# Side-chain swaps in a nanobody against a Mucoromycotina kinase-like protein

The site on this kinase-like protein from Mucoromycotina poses a mixed chemical problem. Acidic and polar loops lie beside the hydrophobic side chains of a helix and nearby strands, so a binder must accommodate charge while covering nonpolar surface. All structures and binding outcomes here come from computation rather than measurement.

Target sequence: MQQVNGVPIYSDDPNSYFEGLNTQPTWFSAQGGVYKCRELSTNKEVAIKKYLVEEDSQYENMFVMPKELVENEIYSMTKCVHPNILELLAVYLHQEFVYLIMPLCTGGSLQQYVFEHHLTVGQLVYIIRSIASGLAKLHEYGYIHRDIKCDNIFLNQQDNSIVIGDFGVVSISPAADSSIEEAGVVLFWSPELVQQKIVNYKIDIWALGIVILEVLNGGKAPYEDEGLEEEEVNTLNRSIYKSIKTI

Starting nanobody: QVKLEESGGGSVQAGGSLRLSCAASGHSVGLGDMGWFRQVPGKEREGVARISSGGRNTWYADSVRDRFTISQDNAKNTVYLQMNSLKLEDTAIYYCTLRPLLPGLVDGKLEVWGQGTQVTVSS

Numbering is sequential along each chain, not by an antibody scheme. Each candidate is built on the best design so far, initially the starting nanobody, and compared with it. Swaps always refer to the binder.

## Ser53Lys/Pro103Arg

Binder Ser53 in CDR2 hydrogen-bonds to the backbone of target Gln95 and Glu96, while Pro103 in CDR3 grazes target Lys67 and Glu71. Together, the swaps greatly impair predicted binding. No reliable pose emerges, so neither can be singled out.

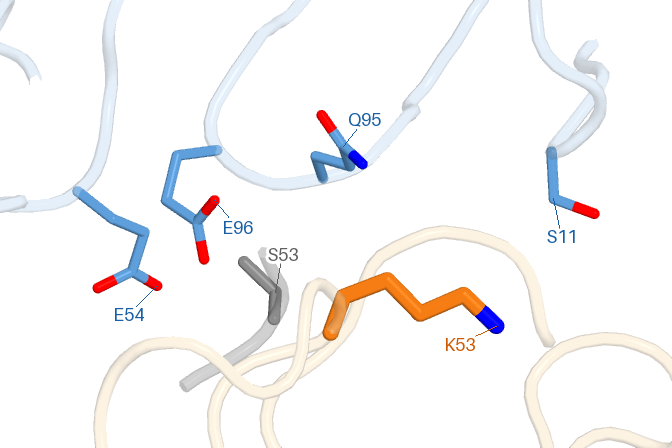
Ser53Lys near target Glu54, Gln95 and Glu96, with the old side chain gray, the new one orange and target residues blue. These views use one predicted model apiece and draw its polar contacts as dashes; the discussion ignores those that don't recur across predictions.

## Pro103Tyr

This candidate changes only Pro103, with its light contact to target Lys67 and Glu71. The predicted outcome is a large loss. The pose is uncertain, but proline may matter for shaping CDR3, which would also fit the result with arginine.

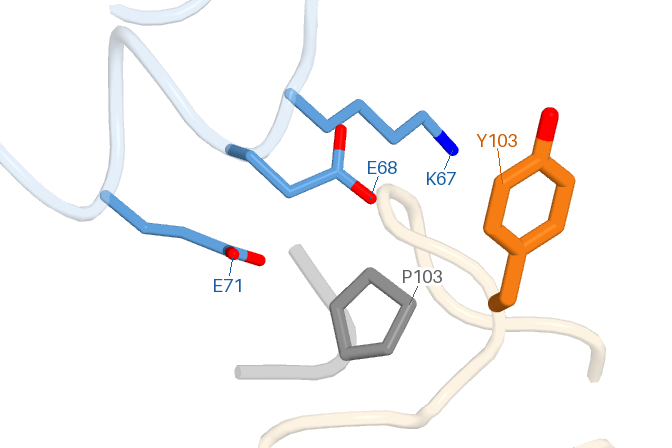
Pro103Tyr, overlaid on the earlier pose, near target Lys67, Glu68 and Glu71.

## Arg56Lys

Binder Arg56 in CDR2 forms salt bridges with target Asp56 and Glu96, and both hydrogen-bonds to and rests against target Gln58. Lysine is a loser for modeled binding. Its placement is unresolved, but positive charge alone appears not to replace arginine's broad, hydrogen-bonding guanidinium group.

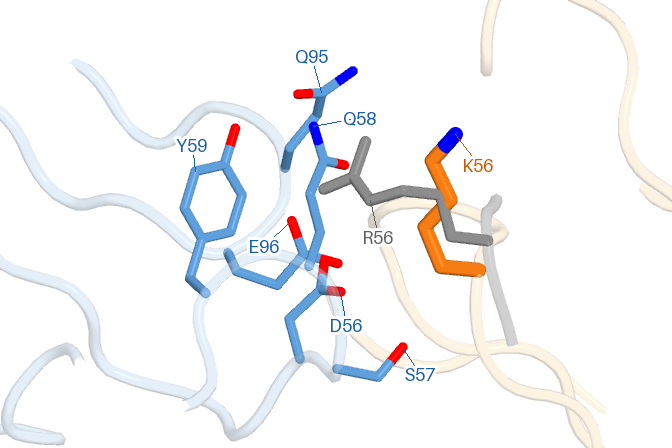
Arg56Lys among target Asp56, Gln58 and Glu96.

## Gly30His

Binder Gly30 in CDR1 makes only marginal contact with target Leu93. With histidine, predicted affinity declines. No dependable pose results, and the old contact does little to explain why.

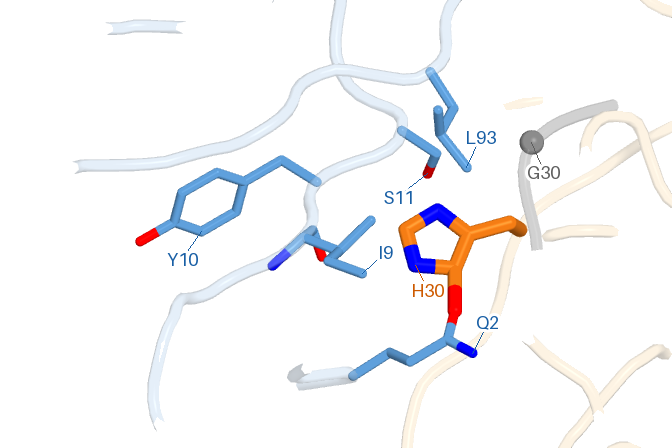
Gly30His near target Ile9, Ser11 and Leu93.

## Arg56Tyr

Tyrosine replaces the arginine that links target Asp56, Gln58 and Glu96. The swap shifts predicted binding unfavorably. Tyr56 keeps the hydrogen bond and packing with target Gln58 but loses the salt bridges. Taken with lysine, this suggests that arginine's combination of charge, reach and shape suits these acidic loops.

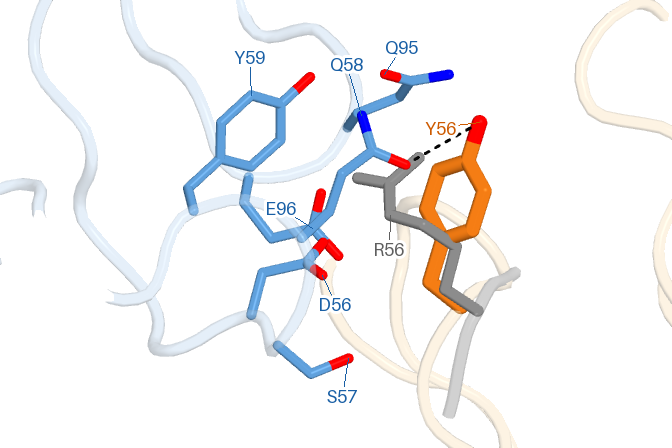
Arg56Tyr beside target Asp56, Gln58 and Glu96.

## Ser28Ala/Leu105Pro

Binder Ser28 in CDR1 and Leu105 in CDR3 both hydrogen-bond to target Gln2 through their backbones, and Leu105 lies against target Tyr75. The pair severely weakens predicted binding and leaves no trustworthy pose. Proline lacks a backbone NH and could distort CDR3, though its effect is not isolated.

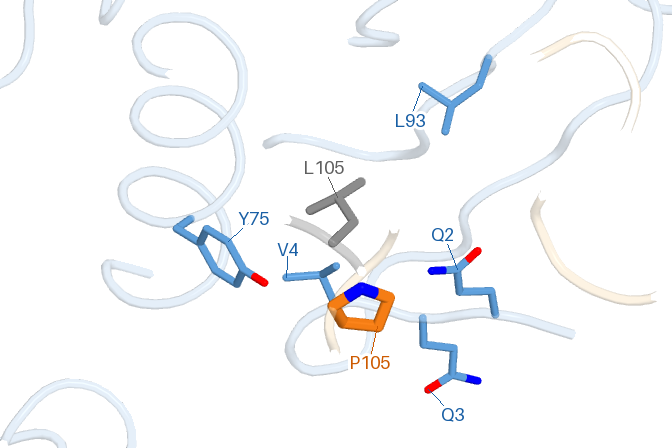
Leu105Pro, overlaid on the earlier pose, near target Gln2, Val4 and Tyr75.

## Gly54Leu/Leu102Trp

The backbone of binder Gly54 in CDR2 hydrogen-bonds to target Glu96, while Leu102 in CDR3 nestles among target Lys67, Val70, Glu71, Leu93 and Val98. The computed result is a steep loss of binding. The pose is undetermined, and added bulk at either position could be responsible.

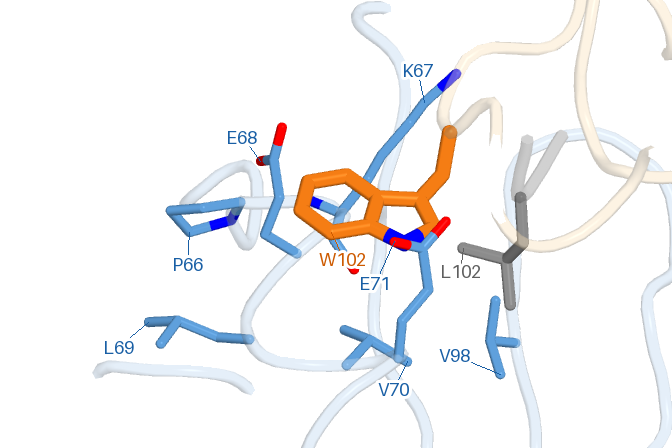
Leu102Trp, overlaid on the earlier pose, near target Lys67, Val70, Glu71 and Val98.

## His27Leu/Leu101Ile

Binder His27 in CDR1 rests on target Gln2. Leu101 in CDR3 contacts target Val53, Glu54, Leu93 and Glu96, and its backbone hydrogen-bonds to target Lys67. This combination counts as a setback for predicted binding. Without a credible pose, the contacts cannot assign the cause.

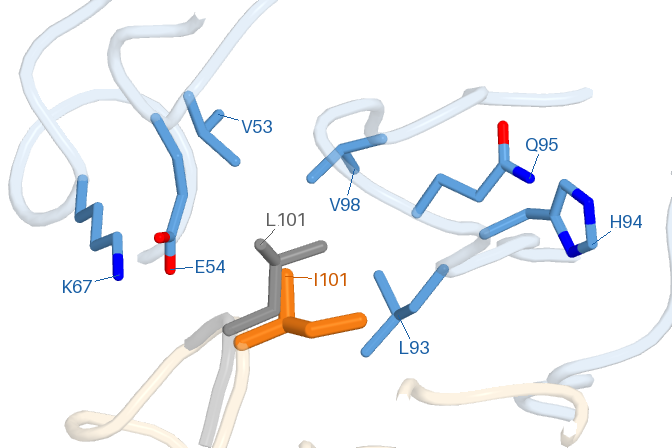
Leu101Ile among target Val53, Glu54, Lys67 and Leu93.

## Arg56Tyr/Leu101Ile

This candidate replaces both the salt-bridging Arg56 and the Leu101 that sits against target Val53 and Leu93. Predicted affinity falls sharply, and no pose is secure. The loss exceeds that of Arg56Tyr alone, suggesting that isoleucine, branched closer to the backbone, fits less well than leucine.

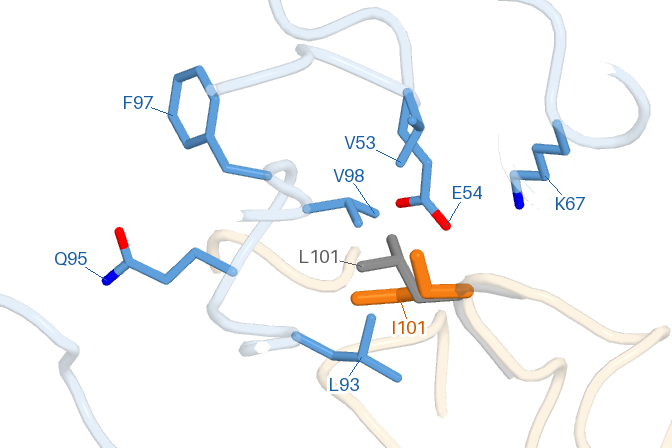
Leu101Ile near target Val53, Leu93 and Val98.

## Gly30Ile

Isoleucine replaces the glycine that skims target Leu93. The swap moves modeled binding far in the unfavorable direction, with no reliable pose. Since histidine also loses ground, this position may lack room for a large side chain or need glycine's backbone freedom.

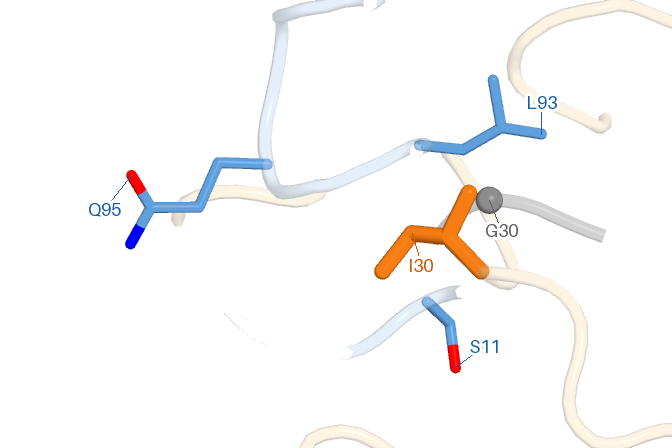
Gly30Ile near target Ser11, Leu93 and Gln95.

## Asp33Gln/Asn57Ser

Binder Asp33 in CDR1 sits close to the like-charged target Glu54, and binder Asn57 in CDR2 hydrogen-bonds to target Ser57. The pair improves predicted binding and is carried forward.

Gln33 lightly touches target Glu54, and the binder's new Ser57 hydrogen-bonds to target Asp56. Binder Ser52 gains hydrogen bonds to target Asp56 and Glu96, and the Ser53 backbone gains one to target Glu54. Binder Arg56 loses its salt bridge to target Asp56, and Leu101 its packing on target Glu54. Relieved repulsion and rearranged hydrogen bonds are both plausible causes, and neither swap is tested alone.

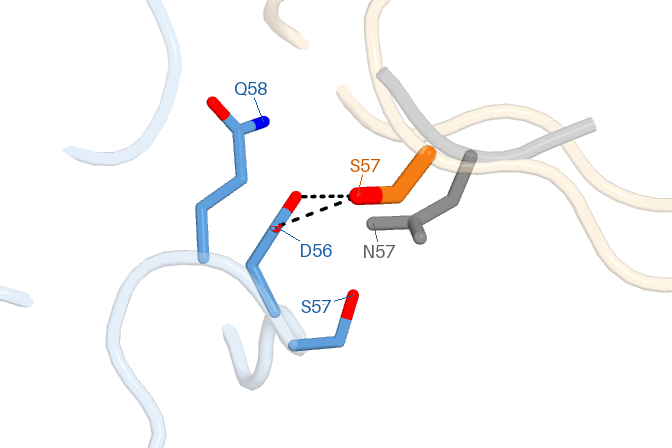
Asn57Ser beside target Asp56, Ser57 and Gln58.

## Gly104Phe

Binder Gly104 in CDR3 offers only backbone hydrogen bonds, to target Glu71 and Tyr75. The outcome with phenylalanine is a large predicted improvement, and this candidate becomes the best design so far.

Phe104 packs against target Val4, Ile9, Glu71, Ile74 and Tyr75, keeping the backbone bond to Glu71. The ring probably buries a hydrophobic patch that glycine leaves uncovered. Binder Leu31 also settles onto target Ser11 and Leu93, and Gln33 onto target Glu54. These gains appear to outweigh the losses, which include binder Leu101's contacts with target Lys67 and Leu93 and Ser52's bond to target Asp56.

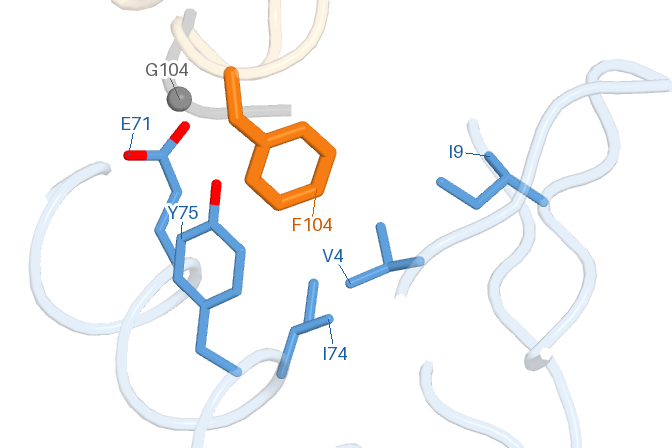
Gly104Phe among target Val4, Ile9, Glu71, Ile74 and Tyr75.

## Phe104Leu/Leu105Tyr

Binder Phe104 covers the patch around target Ile9 and Ile74, while Leu105 now rests on target Leu93. The double swap is a loser for predicted binding. Leu104 retains target Val4, Glu71 and Tyr75 but no longer reaches Ile9 or Ile74, while Tyr105 keeps target Leu93 and adds Gln2. Poorer filling of the patch is a likely cause, although the tyrosine may contribute.

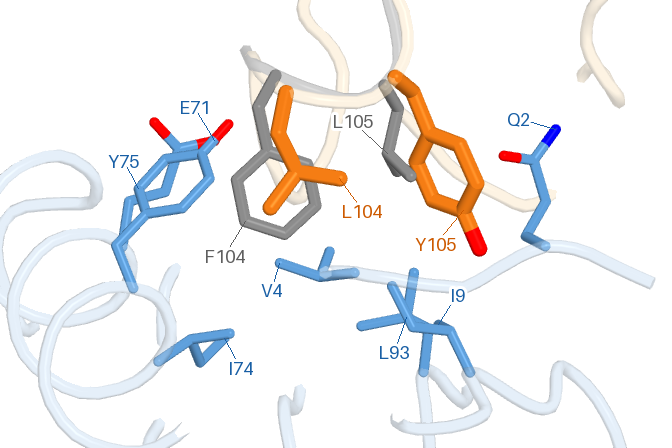
Phe104Leu/Leu105Tyr near target Gln2, Val4, Ile9, Ile74, Tyr75 and Leu93.

## Gln33Asp/Phe104Glu

Binder Gln33 lies against target Glu54, and Phe104 occupies the hydrophobic patch beside target Glu71. With both made acidic, expected affinity drops steeply. No pose is dependable, but each swap plausibly brings negative charge near a target glutamate, and the aromatic ring is also lost.

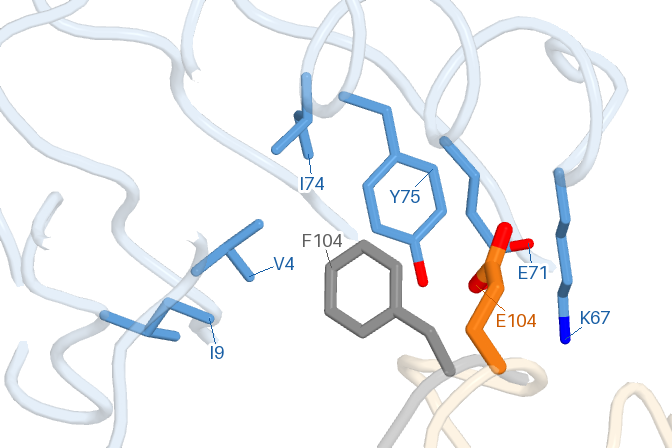
Phe104Glu, overlaid on the earlier pose, near target Ile9, Glu71, Ile74 and Tyr75.

## Gly54Leu/Leu102Gln

Binder Gly54 keeps its backbone bond to target Glu96, and Leu102 now contacts target Val70 and Val98. The swaps shift predicted binding strongly for the worse, leaving the pose unresolved. A polar amide may suit the valines poorly, but Gly54Leu could account for both this loss and the one with Leu102Trp.

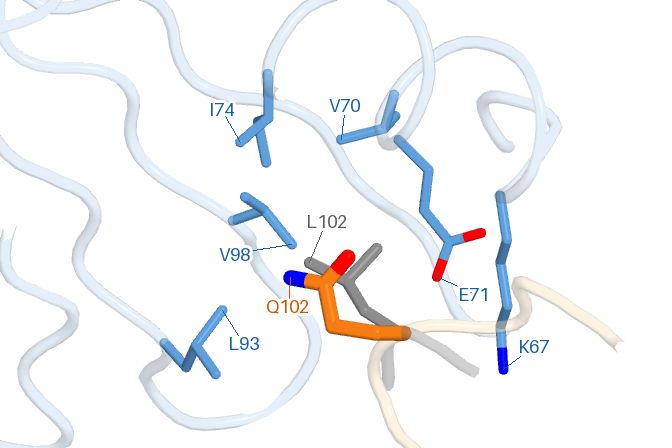
Leu102Gln, overlaid on the earlier pose, near target Val70, Ile74 and Val98.

## Phe104Arg

Arginine replaces the ring that spans target Val4, Ile9, Glu71, Ile74 and Tyr75. The swap impairs predicted binding. Arg104 keeps the backbone bond to Glu71 and packs on Glu71 and Tyr75, but forms no salt bridge and gives up Val4, Ile9 and Ile74. As with the other variants here, reduced hydrophobic coverage is the likely cost.

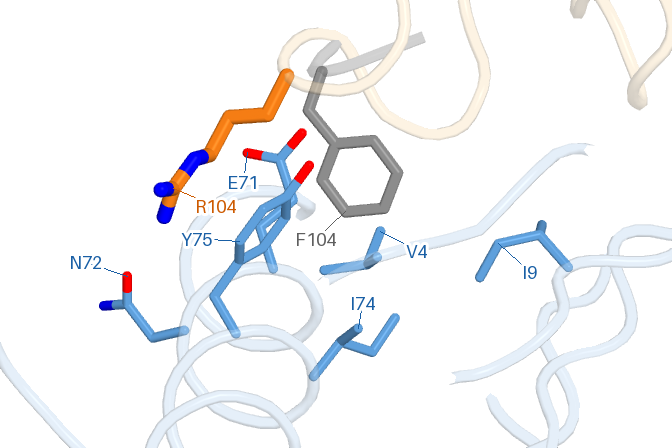
Phe104Arg near target Val4, Ile9, Glu71, Ile74 and Tyr75.

## What the predictions favor

The best design overall carries Asp33Gln/Asn57Ser/Gly104Phe. Its predicted binding is far better than the starting nanobody's, and its interface is modeled with confidence.

Final nanobody: QVKLEESGGGSVQAGGSLRLSCAASGHSVGLGQMGWFRQVPGKEREGVARISSGGRSTWYADSVRDRFTISQDNAKNTVYLQMNSLKLEDTAIYYCTLRPLLPFLVDGKLEVWGQGTQVTVSS

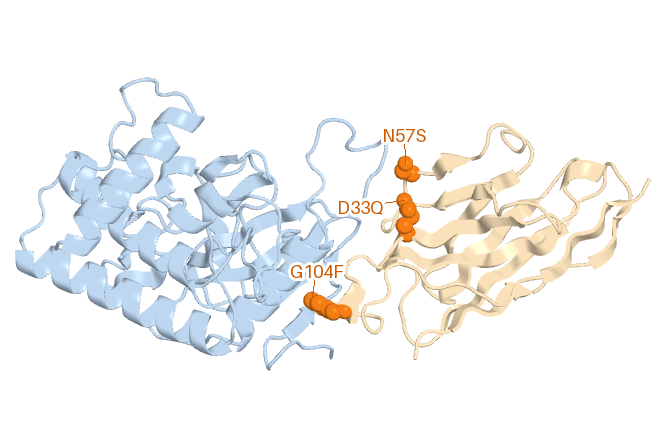
The final complex, with the target pale blue, the binder pale orange and side chains that differ from the start as orange spheres.

The predictions favor a large hydrophobic side chain at binder position 104, where phenylalanine covers target Val4, Ile9, Ile74 and Tyr75. Next to it, they support keeping Pro103 and the CDR3 leucines: Leu101 on target Val53, Leu102 on target Val70 and Val98, and Leu105 on target Leu93. The leucine evidence comes only from paired swaps.

Facing target Glu54, Asp56 and Glu96, the favored residues are mostly neutral and polar: binder Gln33, Ser52, Ser53 and Ser57, together with the Gly54 backbone. Arginine is preferred at binder position 56, although in the final model it hydrogen-bonds to target Tyr59 and Gln95 instead of forming salt bridges.

The predictions argue against large side chains at binder position 30, charge at 104 and replacement of Pro103. Less directly, they also disfavor an acid at 33 and bulk at 54.